# Shaping a helical minibinder for a DUF2190 family protein

The target, a DUF2190 family protein from Rhodospirillales: MRNCIRPDARSIPMLVPYAGGILSGQGMLVGAFFGVAASDAAQNASVECETRGEFELTKEPALAITQGARVFWDNTNRRITTTATGNYQVGLCTVAALAADATVRVMLARVPASGA

The starting design, a 76-residue minibinder: NSEEEALKSYSKAGLIKRIRKSIARIMRRLRRYMRRMRRARKAGDEATFNMVFSNYMLEMKYLMAYLRLLIKALLA

Predicted complex (target, then binder):
């Protein structure tokens, strides 16, 4: 296949949009493209981002999330939420998160869908 | 009974314990960031310092949120 660049596209290079850069393991959104940074990078630098797998990501405080719930990325606060409006769905919650938990386990969707 | 204890994580005592656990996690991360900032400053690595500082400030925001949750749970 002559035009195949990455046969599985598990990791994709993404340009860091945030003024403060990105640290390894943080979620990152560029347009509708969501990934988890594999390393640290400054704004406008390219970083390999994981697009598949289950990740532990920062969760909206005081929000309980049930197993199987659709989860969205709040790019303003850079965290997982269940609020669909204005956000892209980035995956499903794999293990119920209590309101008091700081993080939530998310199985990434291959193509984020816009919220309602 | 581990299932029953998991369900009791919604009790006031269980909630407070979970909030404290989240605060401890955040505090460990803040301490790591402070160490990284000190090293970056000593090495003259301004780019790394600024990048870690931005994330330190973001994490402080979460610490404040969880401290507010803790106070609310204790007063309930």
């Amino acid at each position: 296949m002559r035009n195949c660049i990455r046969p599985d596209a598990r990791s994709i290079p993404m340009l860091v949009p945030y003024a403060g850069g990105i640290l390894s393991g943080q979620g990152m959104l560029v347009g509708a493209f969501f990934g988890v940074a594999a390393s640290d990078a400054a704004q406008n630098a390219s970083v390999e981002c994981e697009t598949r797998g289950e990740f532990e990501l920062t969760k909206e405080p005081a929000l309980a999330i049930t197993q199987g719930a659709r989860v969205f990325w709040d790019n303003t606060n850079r965290r997982i939420t269940t609020t669909a409006t204005g956000n892209y769905q980035v995956g499903l919650c794999t293990v119920a998160a209590l309101a008091a938990d700081a993080t939530v386990r998310v199985m990434l969707a291959r193509v984020p869908a816009s919220g309602a | 009974n581990s299932e029953e204890e998991a369900l009791k994580s919604y009790s006031k005592a269980g909630l407070i314990k979970r909030i404290r656990k989240s605060i401890a996690r955040i505090m460990r991360r803040l301490r790591r960031y402070m160490r990284r900032m000190r090293r970056a400053r000593k090495a003259g690595d301004e780019a790394t310092f600024n990048m870690v500082f931005s994330n330190y400030m973001l994490e402080m925001k979460y610490l404040m949120a969880y401290l507010r949750l803790l106070i609310k749970a204790l007063l309930a």

The site is mostly loops. On one side, the target's Pro61, Ala62 and Leu98–Ala102 loop offer nonpolar surface and exposed backbone, with Arg79 nearby. On the other, its Gly20–Leu23 and Asp40–Ala42 loops form a largely nonpolar patch with an acidic edge. The binder meets both with its second and third helices.

All the structures and binding effects described here are computed predictions, and none comes from a laboratory measurement. Each round makes one or two swaps in the best design so far, called the baseline.

## Helices 2 and 3 across the site

Round 1 makes S22E and R36K in helix 2, and the pair underperforms the baseline in silico. The binder's Ser22 hydrogen-bonds to the backbone of target Ala100 and Ala102, while its Arg36 forms a salt bridge with target Asp40. The variant cannot be placed on the target with confidence. A long, charged glutamate may fit badly where a small hydroxyl meets backbone, though this round cannot separate the swaps.

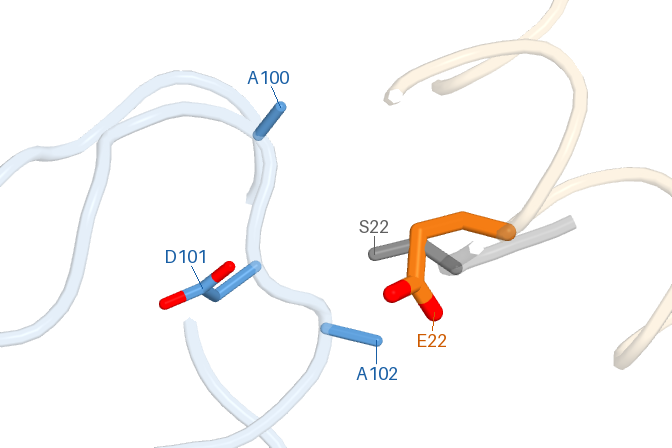
S22E beside target Ala100, Asp101 and Ala102, with the old side chain gray, the new one orange and target residues blue. Dashes in these pictures mark polar contacts in a single prediction; the text follows the consensus of the predictions, so the two can differ.

Round 2 brings L58P and A65E to helix 3. The result is superior by the score and becomes the baseline. Binder Glu65 keeps alanine's contact with target Pro61 and adds a salt bridge to Arg79, while binder position 58 gives up only a marginal contact. The binder's Tyr62 also trades target Asn77 and Arg79 for hydrogen bonds to the backbone of Lys59 and Ala102. The new charge pair plausibly helps, but proline can bend a helix and may contribute too.

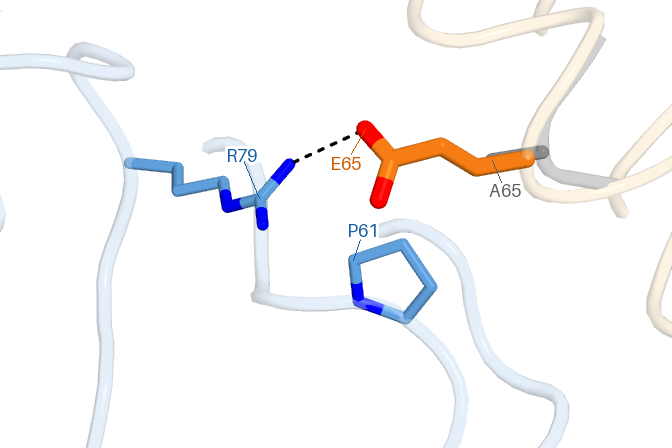
A65E with target Pro61 and Arg79.

Round 3 pairs L7M in helix 1 with M51Y in helix 3, and proves inferior by the score. Binder position 7 hardly engages the target either way. The binder's Met51 rests against target Leu23 and Ala41, whereas tyrosine meets Leu23, Asp40 and Ala42. The ring may be too bulky here, although contacts with target Ala62 and Ala100 also disappear across the site.

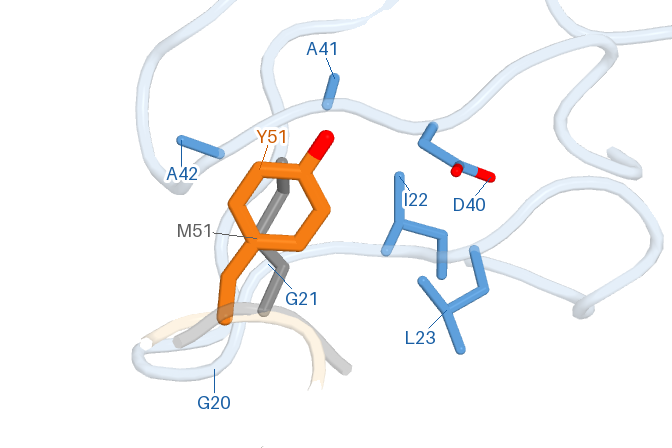
M51Y against the target's Gly20–Leu23 and Asp40–Ala42 loops.

## Around the target's Ala100 loop

In round 4, the single helix 2 swap R18G outperforms the baseline in silico and is carried forward. The binder's Arg18 lies against target Leu98 and Ala100 and forms a salt bridge with Asp101, while glycine only grazes Ala100. Those losses do not explain a gain. However, binder Tyr10 now packs against Ala100, so removing the long side chain may let the binder's loop settle closer.

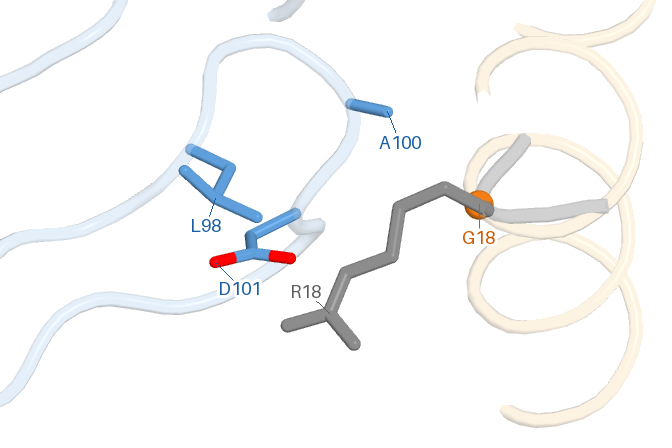
R18G near target Leu98, Ala100 and Asp101.

Round 5 tries A6V in helix 1 with Y66Q in helix 3, and the design is far inferior by the score. No reliable bound arrangement emerges. The binder's Ala6 sits at the fringe of the interface, but its Tyr66 covers target Pro61 and Ala102 and hydrogen-bonds to the Asp101 backbone. Replacing that broad ring with a flexible, polar chain seems the likelier cause.

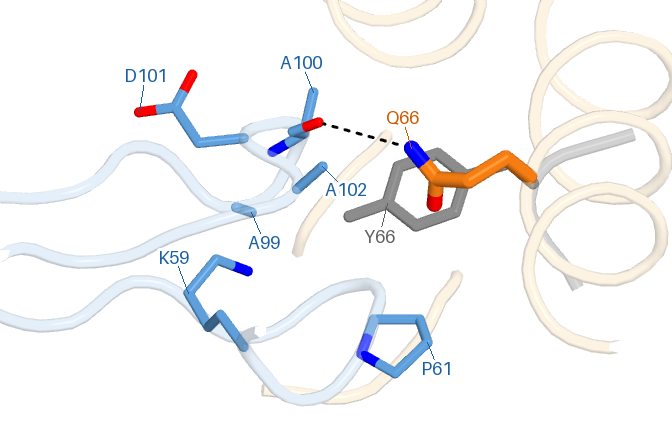
Y66Q among target Lys59, Pro61 and Ala99–Ala102.

## The Leu23 patch and the binder's loop

Round 6 combines Y10V with M51Y and underperforms badly in silico. From the loop after helix 1, binder Tyr10 both packs against target Ala99 and Ala100 and hydrogen-bonds to their backbone. The shorter valine makes no lasting contact. Binder Tyr51 meets target Ala41 and Ala42, bonding to the latter's backbone. The drop is steeper than in round 3, which suggests that Tyr10 matters, though the baselines differ.

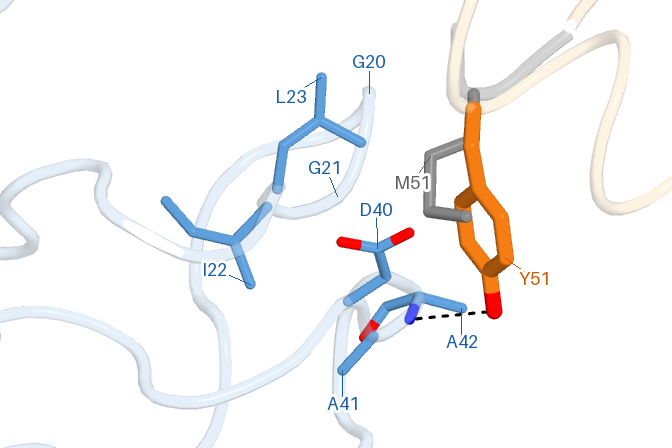
M51Y with target Gly20–Leu23 and Asp40–Ala42.

Round 7 tests M51Q alone, and by the score it is inferior by a wide margin. The binder's glutamine hydrogen-bonds to the backbone of target Ile22 and Ala41, but methionine's packing against Leu23 and Ala41 is gone. An amide must shed water to enter an interface, and its new bonds apparently do not repay that cost and the lost nonpolar contact.

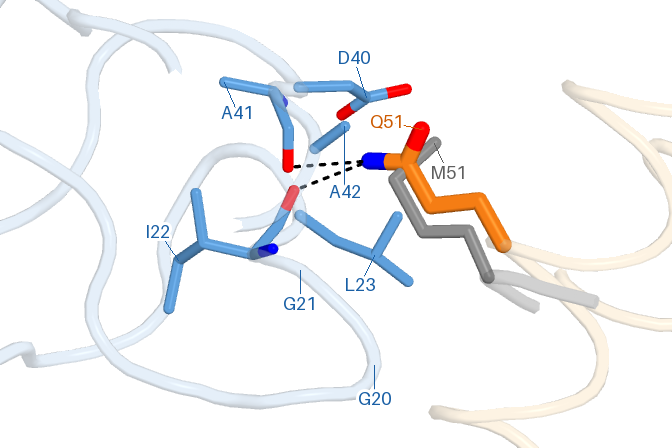
M51Q beside the target loops bearing Ile22, Leu23 and Ala41.

## Along helix 3 and near the target's Asp40

With R36K and Y66F, round 8 comes out about level in silico, so the baseline stands. Binder Lys36 preserves the salt bridge to target Asp40. Binder Phe66 loses the hydroxyl's hydrogen bond but lies against target Pro61, Asp101 and Ala102, suggesting that the ring is the important part. The tolerance of lysine also points toward S22E as the trouble in round 1.

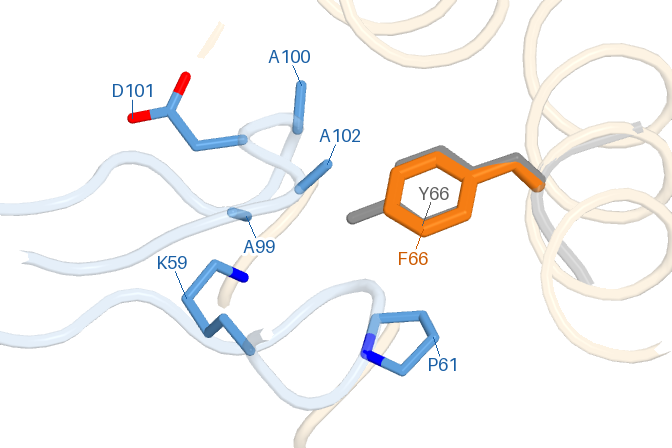
Y66F with target Lys59, Pro61 and Ala99–Ala102.

Round 9 places L74Y near the end of helix 3, and the score is essentially unchanged. Neither side chain holds a contact with the target, so the added ring probably has nothing to work with. The baseline keeps its leucine.

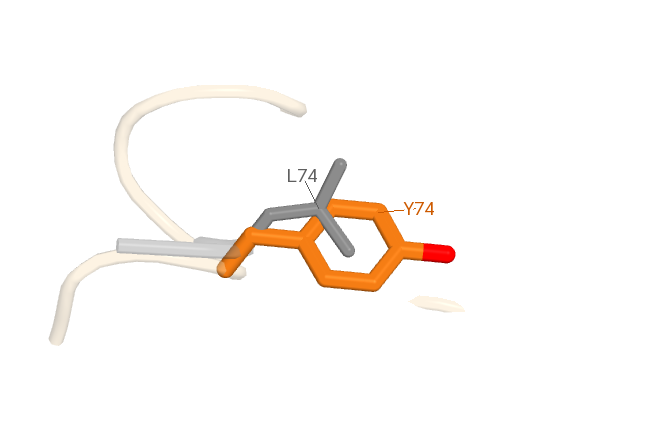
L74Y, with no target residue near enough to draw.

Round 10 makes I19V in helix 2 and M51L in helix 3. Together they outperform the baseline in silico, and both are kept. Binder position 19 only brushes target Ala100 before and after. Binder Leu51 retains target Leu23 and Ala41 and adds Gly21 and Asp40, while binder Asn55 gains a hydrogen bond to the target's Gly20 backbone. Compact, branched leucine may seat better in this patch, though a contribution from valine cannot be excluded.

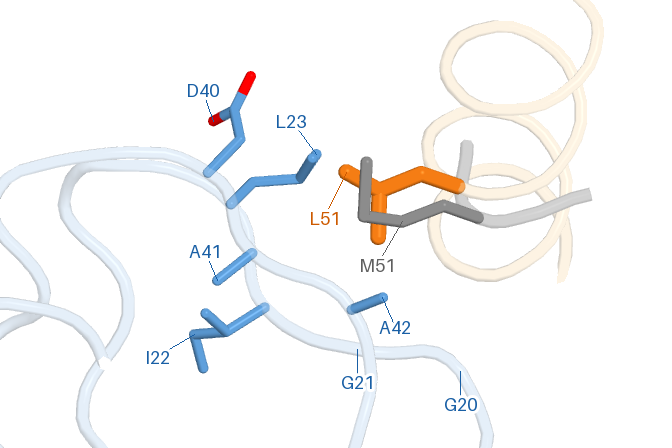
M51L against target Gly20–Leu23 and Asp40–Ala42.

## Helix 3 from the Leu23 patch to Pro61

Round 11 applies L51M and Y62Q, giving a design that is inferior by the score. Binder Met51 picks up target Ala42 but lets go of Gly21 and Asp40, and the bond from binder Asn55 to target Gly20 disappears. Meanwhile, binder Gln62 only skims a surface where tyrosine packs against target Thr58 and Pro61 and bonds to the Lys59 and Ala102 backbone. Either swap could account for the decline.

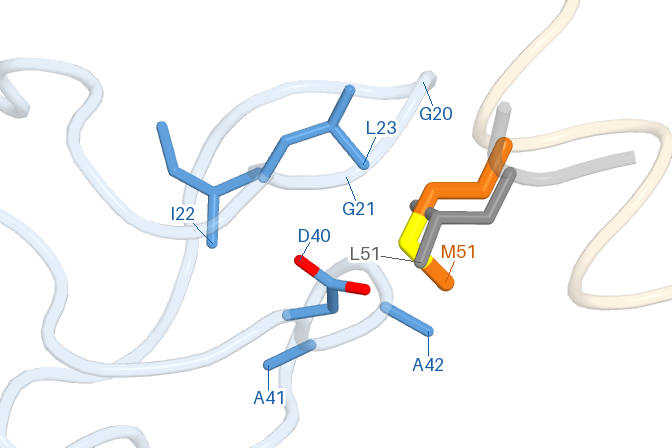
L51M beside target Gly20–Leu23 and Asp40–Ala42.

In round 12, A6V accompanies Y62Q, and the variant underperforms heavily in silico. Binder Val6 gains a contact with target Ala62, but Gln62 again makes only glancing contact. The binder's Glu3, Tyr10 and Arg25 also lose their packing against target Ala62, Ala100 and Thr103, respectively. Such scattered losses suggest that the pair disturbs how the binder sits.

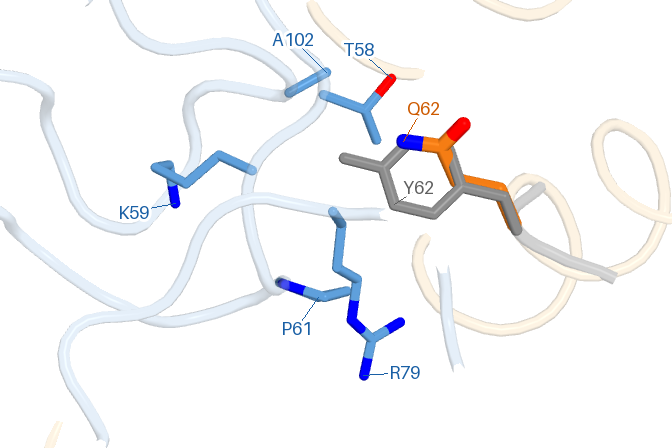
Y62Q among target Thr58, Lys59, Pro61, Arg79 and Ala102.

Round 13 makes just Y62L, which is inferior to the baseline by the score. The binder's leucine still reaches target Pro61, but it loses Thr58 and has no hydroxyl to offer the Lys59 and Ala102 backbone. Being nonpolar appears insufficient here, where tyrosine supplies both a flat face and a polar tip.

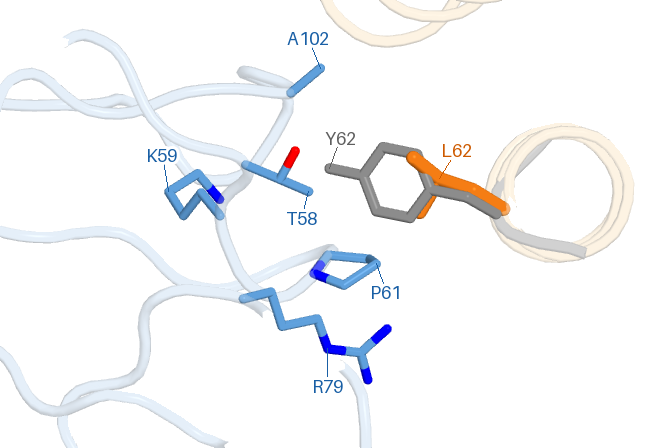
Y62L with target Thr58, Lys59, Pro61, Arg79 and Ala102.

Round 14 introduces E65W, and this swap alone underperforms sharply in silico. The binder's tryptophan lies against target Pro61 and Ala62 but forfeits the salt bridge to Arg79. Binder Leu69 also loses target Ala62, although binder Ile26 gains target Ala102. Lost charge pairing, perhaps with crowding by the large ring, is a reasonable explanation.

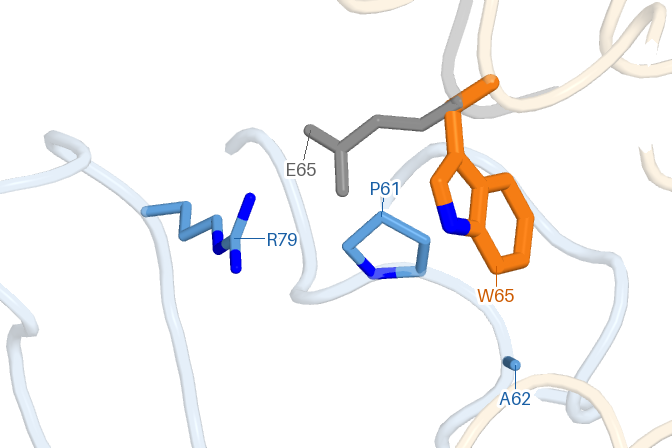
E65W near target Pro61, Ala62 and Arg79.

## The loops on either side of the site

Round 15 joins A6V to L51M, and the score marks the result as inferior. Binder Val6 finds no stable partner, and Met51 again misses target Gly21 and Asp40. Binder Val19 gains packing against target Ala100, but the binder's Glu3, Arg25 and Asn55 lose their contacts with target Ala62, Thr103 and Gly20. This fits a preference for leucine at position 51 without isolating it.

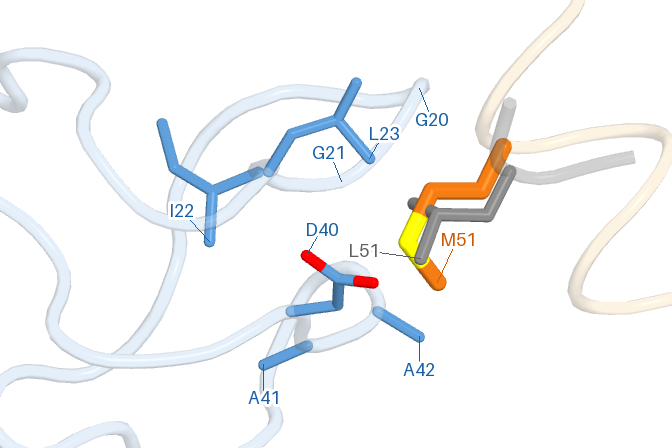
L51M with the target's Gly20–Leu23 and Asp40–Ala42 loops.

Round 16 couples S22A with Y66Q and greatly underperforms the baseline in silico. Alanine lacks the hydroxyl that ties binder Ser22 to the target's Ala100 and Ala102 backbone, and glutamine removes the ring covering Pro61 and Ala102. As in round 5, which also contains Y66Q, the binder's placement becomes uncertain. That recurrence implicates the missing ring, though both swaps here remove contacts with the same target loop.

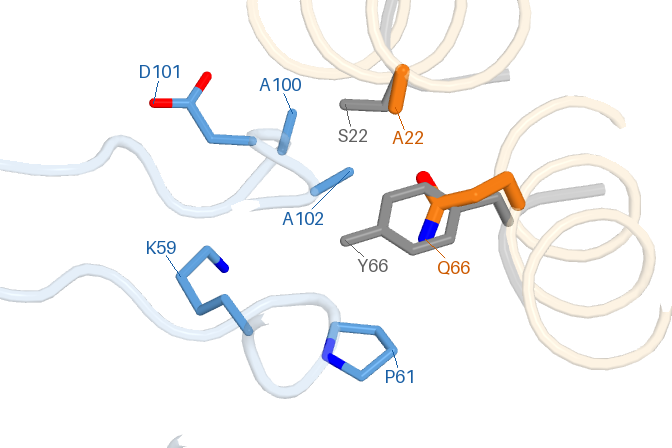
Y66Q and S22A, laid onto the earlier design's pose, with target Lys59, Pro61 and Ala100–Ala102.

## The interface as a whole

The best design is the one from round 10. It carries R18G, I19V, M51L, L58P and A65E, and is far superior to the start by the score, with a confidently predicted interface.

Its sequence: NSEEEALKSYSKAGLIKGVRKSIARIMRRLRRYMRRMRRARKAGDEATFNLVFSNYMPEMKYLMEYLRLLIKALLA

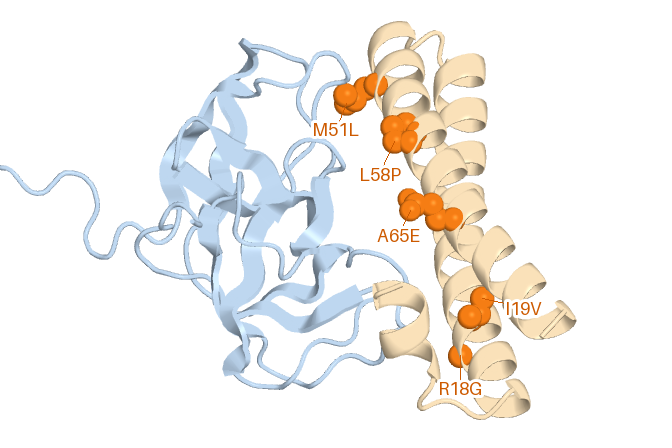
The final complex, with the target pale blue, the binder pale orange and side chains that differ from the start as orange spheres.

Around the target's Pro61 and its Ala100 loop, the predictions favor aromatic rings and hydroxyls that reach backbone. That means tyrosine at binder position 62, tyrosine or phenylalanine at 66, and probably tyrosine at 10 and serine at 22. They also favor glutamate at 65, opposite target Arg79, and glycine over arginine at 18.

At the target's Leu23 patch, they favor a medium-sized nonpolar side chain at binder position 51, with leucine the apparent choice, supported by binder Tyr33, Ser54 and Asn55. Positive charges at binder positions 25 and 36 pair with target Glu56 and Asp40 in the modelled complex.

The clearest things to avoid, by these predictions, are glutamine at binder position 51, leucine at 62 and tryptophan at 65. Glutamine at 62 or 66, tyrosine at 51, valine at 6 or 10, and glutamate or alanine at 22 also look unfavorable, though each appears only alongside another swap.